# Editing an antibody Fv against an E. coli LysR family regulator

An arginine, carried on a helix beside a hydrophobic patch, marked the site on the target, a LysR family transcriptional regulator from Escherichia coli. All structures were predicted, and each effect came from comparing computed interfaces, not from measurement.

Target sequence: MMKIEPSILPSLAWFALIVRAGSFSIAASEMGITRAALSQNLKSLEERLNTKLIYRTTRNMSLTEEGQRLYEVLVSALGQIDDAL

Starting Fv: VH: EVQLQESGPSLVKPSQTLSLTCSVTGDSVTRGFWSWIRKFPGNKLEYMGYIFNPENIFYHPSLKSRISITRDTSKNQYYLQLNSVTTEDTATYYCASNLMSVWGAGTTVTVSS VL: DIVLTQSPATLSVTPGDSVSLSCRASQSIGSFLHWYQQKSHESPRLLIKYASTLESGIPSRFSGSGSGTDFTLSINSVETEDFGMYFCQQSSSRSKTFGGGTKLEIK

Backbone model:
């Protein structure tokens, strides 16, 4: 049985894109939204998961251990989806 | 397709610094995590660390005082420096992509007088 | 560090045999366990990720199972190209570690 509500899936995908881009500013630009909107979506995701995924700094971002594990799983899962298409 | 290639000296004297380069093609070194791994004689593998960006670098605790991992985004390369080497640092050194799904060919480094 | 213990150290088999390789973790690592193959003069190749997920392009005779502390890589009907070293690797921690390896060799 899937424990993840479907409504969280877009936020997981956005999290993966933030990490791959390496910066909130770059990710926001690539996604066509404001940096503030992206940051709010991440905060909402962290609240829903009750876990911290990204340490926010003024210059760079850094992943928590939980964030790195989640990112690695997401990259693998998205790769499997790409392979199926 | 992502490809990685290690380069550097094959022989280093004890107490010197080992310096290796990983050249990345098919992806940007600014995207994701980029790792160094080594394999000792006797088939023992050791994860050495990764770089995500200049403020998010991980070093294996056993190497933390001697290791440095950096990158040059204009050349699409990342680097390993291992200070104060001994004969126990003789190994084949690999660079690898995120999830260690793609590996370079490896470069054998011997530490000897 | 999380210690991964692989057994046996060496496994001698004839092509066509089916085999199982063991990896045991010193603490629970969930399903964050991966298997690599390394043949002579080659780089490691990822076979199985997250305990049981077959990497794209890997033959279906390879499979993985387990969770927590005990993990198994199975090869159904070993082929001559399968001989070489097999390593497990955990990613439950940033301090990623490898097992000591199992050498699969021709009998």
């Amino acid at each position: 049985m899937m424990k993840i509500e479907p409504s969280i899936l877009p936020s997981l995908a956005w999290f993966a894109l933030i990490v791959r881009a390496g910066s909130f500013s770059i990710a926001a630009s690539e996604m066509g939204i404001t940096r503030a909107a992206l940051s709010q979506n991440l905060k909402s995701l962290e609240e829903r998961l009750n876990t911290k995924l990204i340490y926010r700094t003024t210059r760079n971002m850094s992943l928590t251990e939980e964030g790195q594990r989640l990112y690695e799983v997401l990259v693998s899962a998205l790769g499997q989806i790409d392979d199926a298409l | 397709e992502v490809q990685l290639q290690e380069s550097g000296p094959s022989l280093v004297k004890p107490s010197q610094t080992l310096s290796l380069t990983c050249s990345v093609t098919g992806d940007s070194v600014t995207r994701g995590f980029w790792s160094w791994i080594r394999k000792f004689p006797g088939n023992k593998l050791e994860y050495m660390g990764y770089i995500f960006n200049p403020e998010n670098i991980f070093y294996h605790p056993s190497l933390k005082s001697r290791i440095s991992i950096t990158r040059d985004t204009s050349k699409n390369q990342y680097y390993l420096q291992l200070n104060s080497v001994t004969t126990e640092d003789t190994a084949t050194y690999y660079c690898a992509s995120n999830l260690m799904s793609v590996w370079g060919a490896g470069t054998t480094v011997t530490v000897s007088s | 560090d999380i210690v991964l213990t692989q057994s046996p150290a060496t496994l001698s088999v004839t092509p066509g045999d089916s085999v199982s390789l063991s990896c045991r973790a010193s603490q629970s690592i969930g399903s964050f366990l991966h298997w690599y193959q390394q043949k002579s003069h080659e780089s490691p190749r990822l076979l199985i990720k997250y305990a049981s997920t077959l990497e794209s392009g890997i033959p279906s005779r390879f499979s993985g199972s387990g969770s927590g502390t005990d993990f198994t890589l199975s090869i159904n009907s070993v082929e001559t190209e399968d001989f070489g070293m097999y390593f497990c690797q955990q990613s439950s921690s940033r301090s990623k570690t490898f097992g000591g390896g199992t050498k699969l060799e021709i009998k």

Numbering is sequential along each chain. Each mutant was built on and compared with the working design, the best up to that point.

## Heavy R31P/F52M

Heavy R31, in CDR-H1, bridged to target E30 and lay against the like-charged R20; heavy F52, in CDR-H2, covered target V19, M61 and L63. The mutant's predicted affinity came out far behind, with no reliable binding mode. Losing either the salt bridge or the ring could have been responsible.

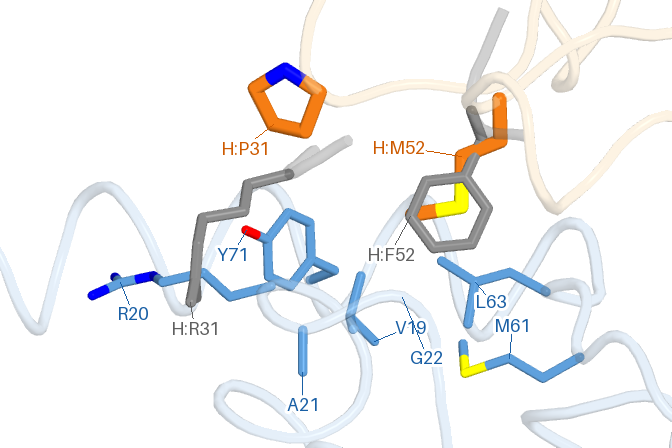
Heavy R31P/F52M near target V19, R20, M61 and L63, with old side chains gray, new ones orange and target residues blue. Each close-up shows one of several predicted models, with close polar atoms joined by dashes; the text counts only contacts that most of the models share.

## Light T53P/S91E

Light T53, in CDR-L2, grazed target Q80, and light S91, in CDR-L3, brushed target R69 and E72. The edits severely compromised predicted affinity, leaving the docking uncertain. Proline may have distorted its loop, or the glutamate may have repelled target E72.

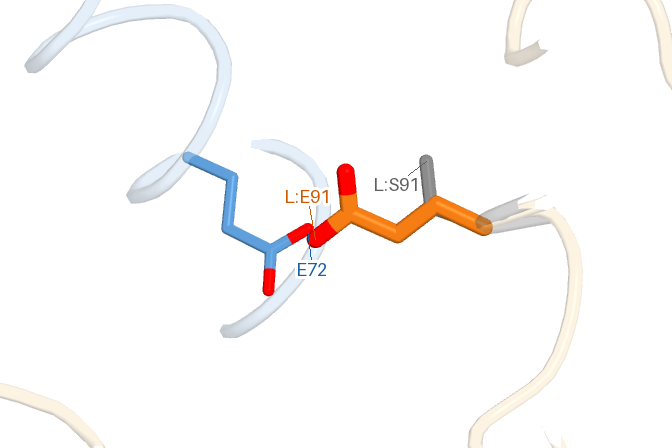
Light S91E, overlaid on the earlier pose, beside target E72.

## Heavy N53Y, light F32Y

Heavy N53 hydrogen-bonded to the backbone of target M61, while light F32, in CDR-L1, rested on target R69 and V73. Once both became tyrosine, the modelled interaction weakened sharply and no dependable pose emerged. A bulky ring probably could not reproduce the asparagine's bond, although the added hydroxyl at light 32 may also have mattered.

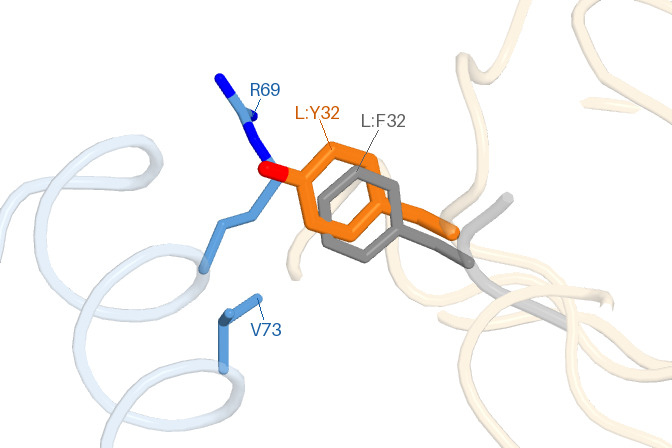
Light F32Y beside target R69 and V73.

## Heavy D27W, light F32D

Heavy D27, in CDR-H1, formed a salt bridge with target R20, and light F32 lay over target R69 and V73. These edits greatly impaired predicted binding, and the Fv could not be placed with confidence. Tryptophan offered the arginine no countercharge, and aspartate likely made a poor neighbour for valine.

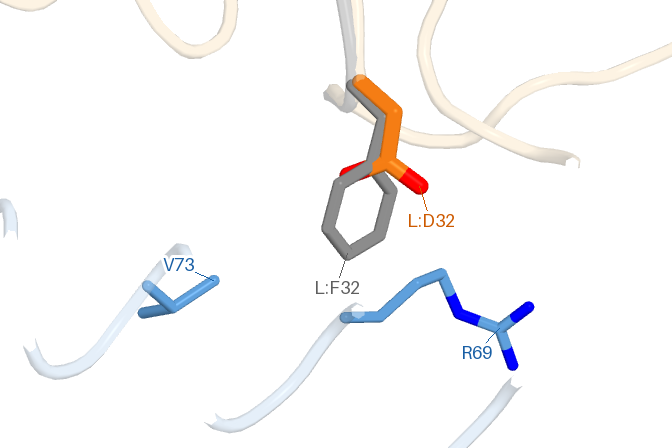
Light F32D, overlaid on the earlier pose, with target R69 and V73.

## Light S93D/R94P

In CDR-L3, light S93 skimmed target E65, while light R94 leaned on it and hydrogen-bonded to it through the main chain. Predicted affinity decreased steeply, and the pose became unreliable. Proline lacks the amide hydrogen that bond probably required, and aspartate may have repelled the glutamate.

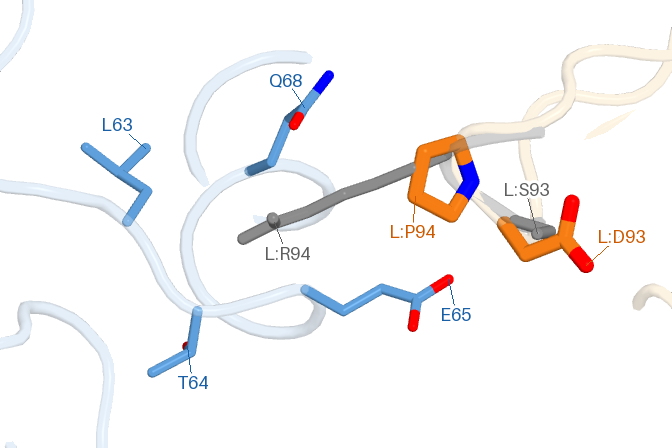
Light S93D/R94P, overlaid on the earlier pose, near target L63, T64, E65 and Q68.

## Heavy D27L, light F32Y

Heavy D27 paired with target R20, and light F32 contacted target R69 and V73. The mutant came out far behind in predicted affinity, without a credible docking. Both edits echoed earlier losses, so the missing charge and the extra hydroxyl remained equally suspect.

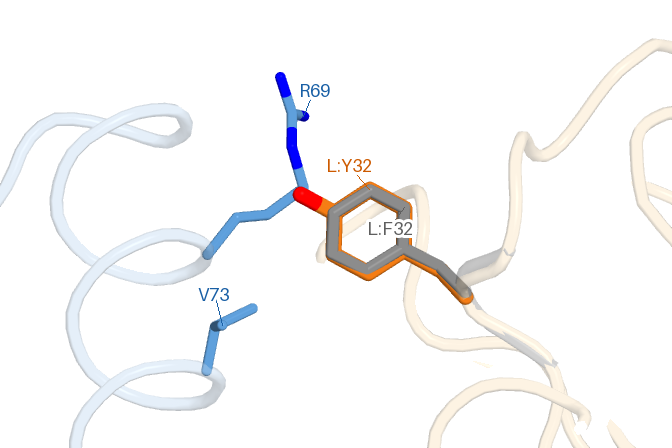
Light F32Y next to target R69 and V73.

## Heavy N56D, light S92Y

Heavy N56, in CDR-H2, sat against target S62, and the backbone of light S92 hydrogen-bonded to target R69. The pair boosted predicted affinity and entered the working design. Heavy D56 hydrogen-bonded to target S62 and the L63 backbone, while light Y92 kept its backbone bond and laid its side chain against target R69. Heavy E55 and light S93 also gained bonds to target T57 and E65, respectively. Both edits plausibly helped by extending existing contacts.

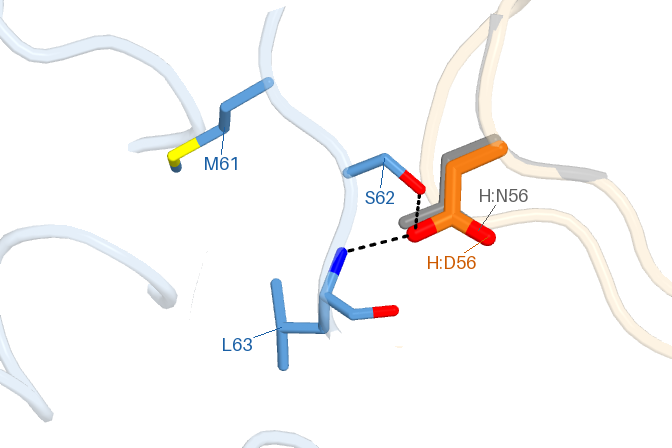
Heavy N56D beside target M61, S62 and L63.

## Heavy Y50N/F52N

Heavy Y50 lay against target Q68 and hydrogen-bonded to it; heavy F52 covered target V19, M61 and L63. With asparagine at both positions, the modelled interaction weakened drastically and no pose was trustworthy. The short amides probably could not fill the space left by two rings.

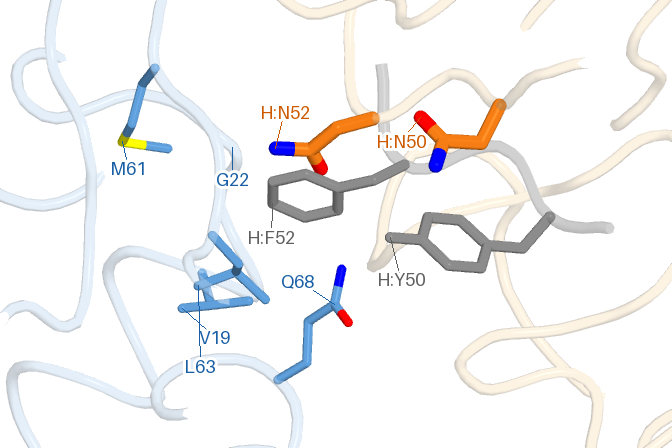
Heavy Y50N/F52N near target V19, G22, M61, L63 and Q68.

## Light F32G/K96R

Light F32 rested on target R69 and V73, and light K96, in CDR-L3, bridged to target E72. The edits strongly impaired predicted binding, leaving the complex poorly defined. Since arginine preserved the charge, the lost ring was the likelier cause, though a bulkier cation may also have fitted badly.

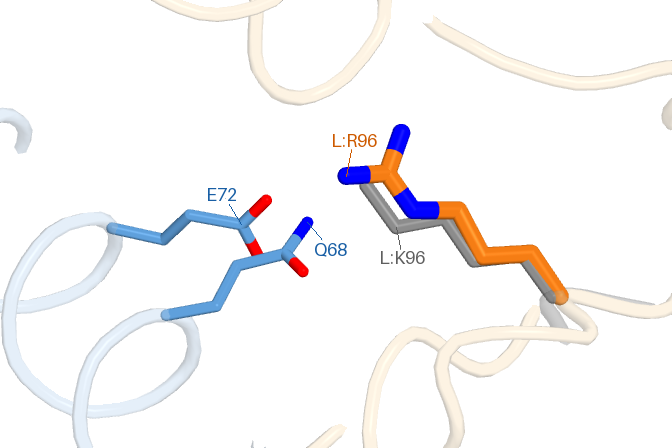
Light K96R, overlaid on the earlier pose, with target Q68 and E72.

## Heavy N98E, light T53R

Heavy N98, in CDR-H3, only grazed target Y71, E72 and V75, as light T53 did target Q80. Predicted affinity increased, and both edits were kept. Heavy E98 met target Y71 with a hydrogen bond and close packing, whereas light R53 merely brushed target S76, A77 and Q80. Heavy L99 also settled against target S76, and the heavy R31 backbone bonded to target R20. The glutamate's longer reach offered the clearest explanation, but it was not tested alone.

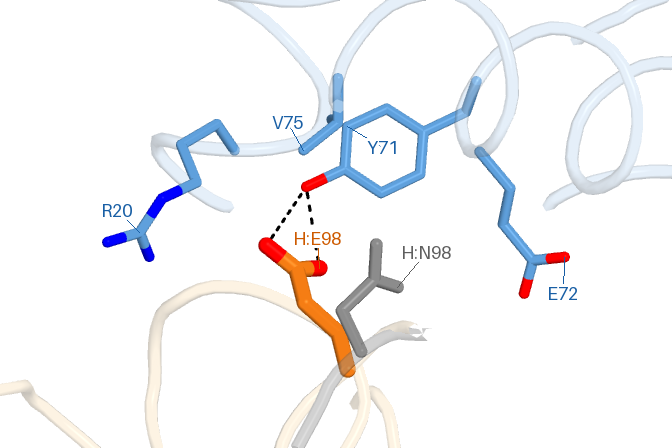
Heavy N98E among target R20, Y71, E72 and V75.

## Heavy D27N/F33P

Heavy D27 bridged to target R20, and heavy F33, also in CDR-H1, nestled against target L63, Q68 and Y71. The mutant's predicted affinity fell far behind. Neither new residue held a persistent contact; heavy R31 also let go of target R20, and heavy Y50 lost its bond to target Q68. Removing a charge and a ring together apparently loosened neighbouring contacts too.

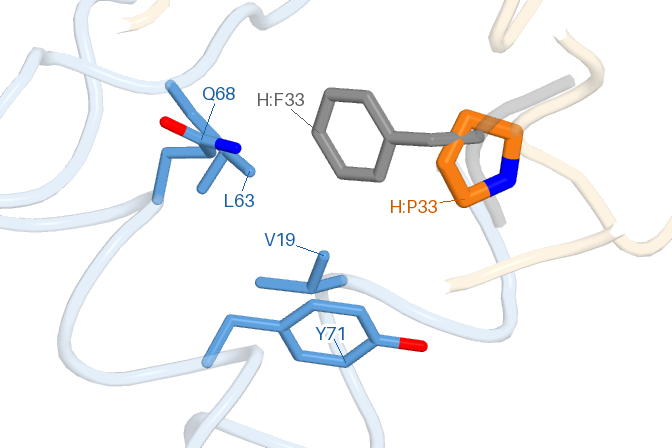
Heavy F33P near target V19, L63, Q68 and Y71.

## Heavy R31Y/E98D

Heavy R31 touched target R20, bonded to it through the backbone and bridged to target E30; heavy E98 hydrogen-bonded to target Y71. The edits badly compromised predicted affinity. Heavy Y31 lay against target R20, A21 and E30, but a neutral hydrogen bond to E30 replaced the salt bridge. Heavy D98 scarcely reached target Y71, and light K49 and S93 lost hydrogen bonds. The tyrosine's packing seemingly could not offset the lost charge and shortened acid.

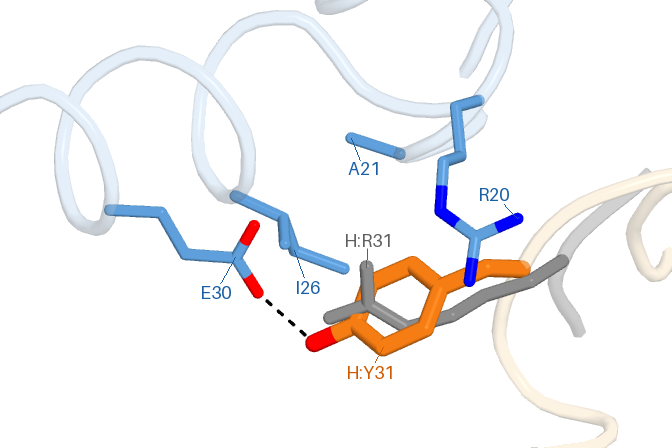
Heavy R31Y beside target R20, A21, I26 and E30.

## Heavy F52H, light G30K

Heavy F52 covered target V19, M61 and L63, while light G30, in CDR-L1, made no lasting contact. Once these edits were introduced, the modelled interaction strengthened, and both joined the working design. Heavy H52 lay against target V19, G22 and M61 and hydrogen-bonded to the V19 backbone; light K30 stayed uninvolved. Heavy G32 took over from R31 in backbone bonding to target R20, and light R94 bridged to target E65. Histidine probably contributed by combining a flat ring with a hydrogen-bond donor, although an indirect effect of the lysine remained possible.

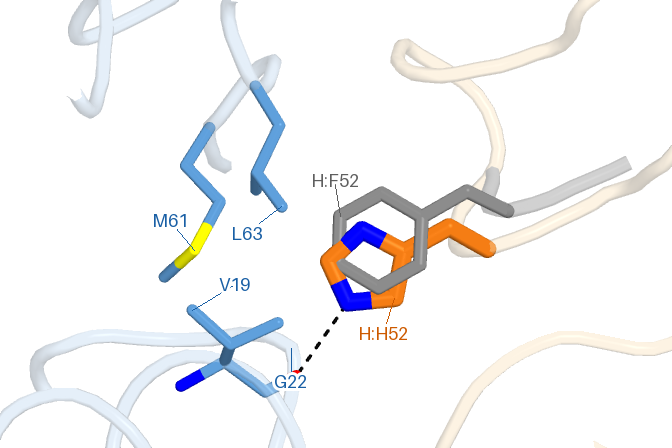
Heavy F52H with target V19, G22, M61 and L63.

## Heavy R31E/H52V

Heavy R31 bridged to target E30, and heavy H52 held the target V19 backbone while contacting V19, G22 and M61. The edits greatly impaired predicted binding, and the pose shifted. Heavy E31 paired with target R20, but heavy D27 lost its own bridge there, and heavy V52 only skimmed target V19 and Y71. The new acid may simply have displaced the old one, while valine seemed too short to replace a ring.

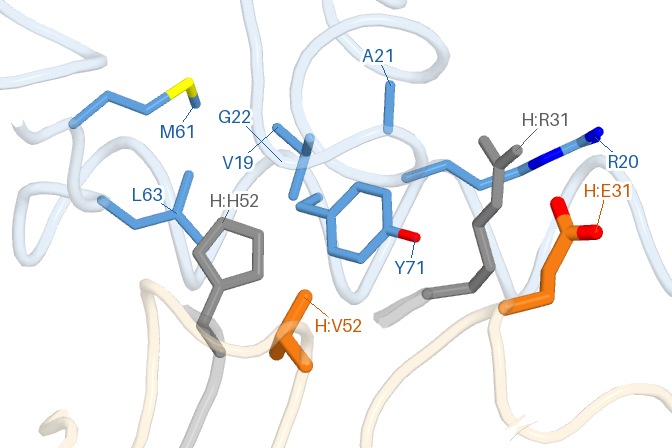
Heavy R31E/H52V near target V19, R20, G22, M61 and Y71.

## Heavy D27I, light R94N

Heavy D27 paired with target R20; light R94 bridged to target E65 and hydrogen-bonded to the L63 and T64 backbone. Predicted affinity decreased sharply, with no convincing pose. Neither replacement could form a salt bridge, which probably left two charged target residues without their partners.

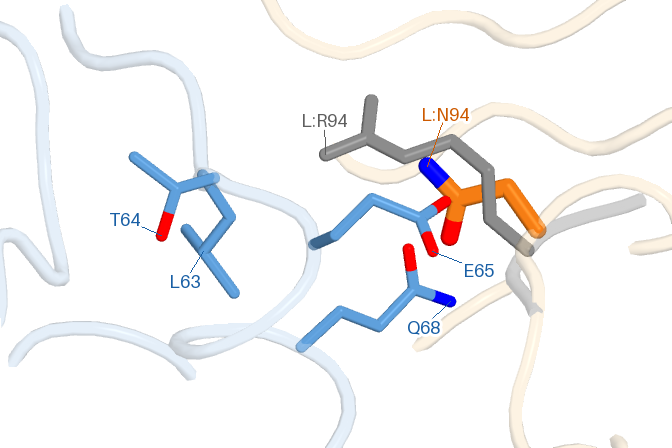
Light R94N, overlaid on the earlier pose, near target L63, T64, E65 and Q68.

## The final design

The best design combined heavy F52H/N56D/N98E with light G30K/T53R/S92Y. Its predicted binding far exceeded that of the starting Fv, and its interface was confidently modelled. In this complex, heavy E98 also bridged to target R20, and light R53 hydrogen-bonded to target Q80.

Final Fv: VH: EVQLQESGPSLVKPSQTLSLTCSVTGDSVTRGFWSWIRKFPGNKLEYMGYIHNPEDIFYHPSLKSRISITRDTSKNQYYLQLNSVTTEDTATYYCASELMSVWGAGTTVTVSS VL: DIVLTQSPATLSVTPGDSVSLSCRASQSIKSFLHWYQQKSHESPRLLIKYASRLESGIPSRFSGSGSGTDFTLSINSVETEDFGMYFCQQSYSRSKTFGGGTKLEIK

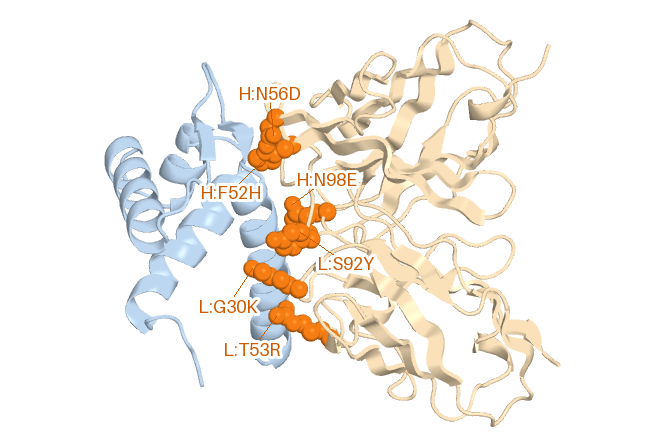
The final complex, with the target pale blue, the binder pale orange and side chains that differ from the start as orange spheres.

## What the target favored

Every mutant carried two edits, so individual preferences remained inferences. The predictions favored complementary charges: heavy D27 and E98 at target R20, heavy R31 at target E30, light R94 at target E65 and light K96 at target E72.

They also favored rings: heavy F33 over target V19, L63 and Y71, heavy Y50 at target Q68, and light F32 and Y92 against target R69. At heavy 52, a ring able to bond to the target V19 backbone fared best. Compact polar residues, heavy N53 and D56, suited the target's M61–L63 strand.

The edits to avoid, by these predictions, were those that removed salt bridges, shortened heavy E98, traded interface rings for smaller or flexible side chains, placed proline in contact loops, or added acids beside target E65 or E72. Even tyrosine at light 32 appeared only in mutants predicted to bind far worse.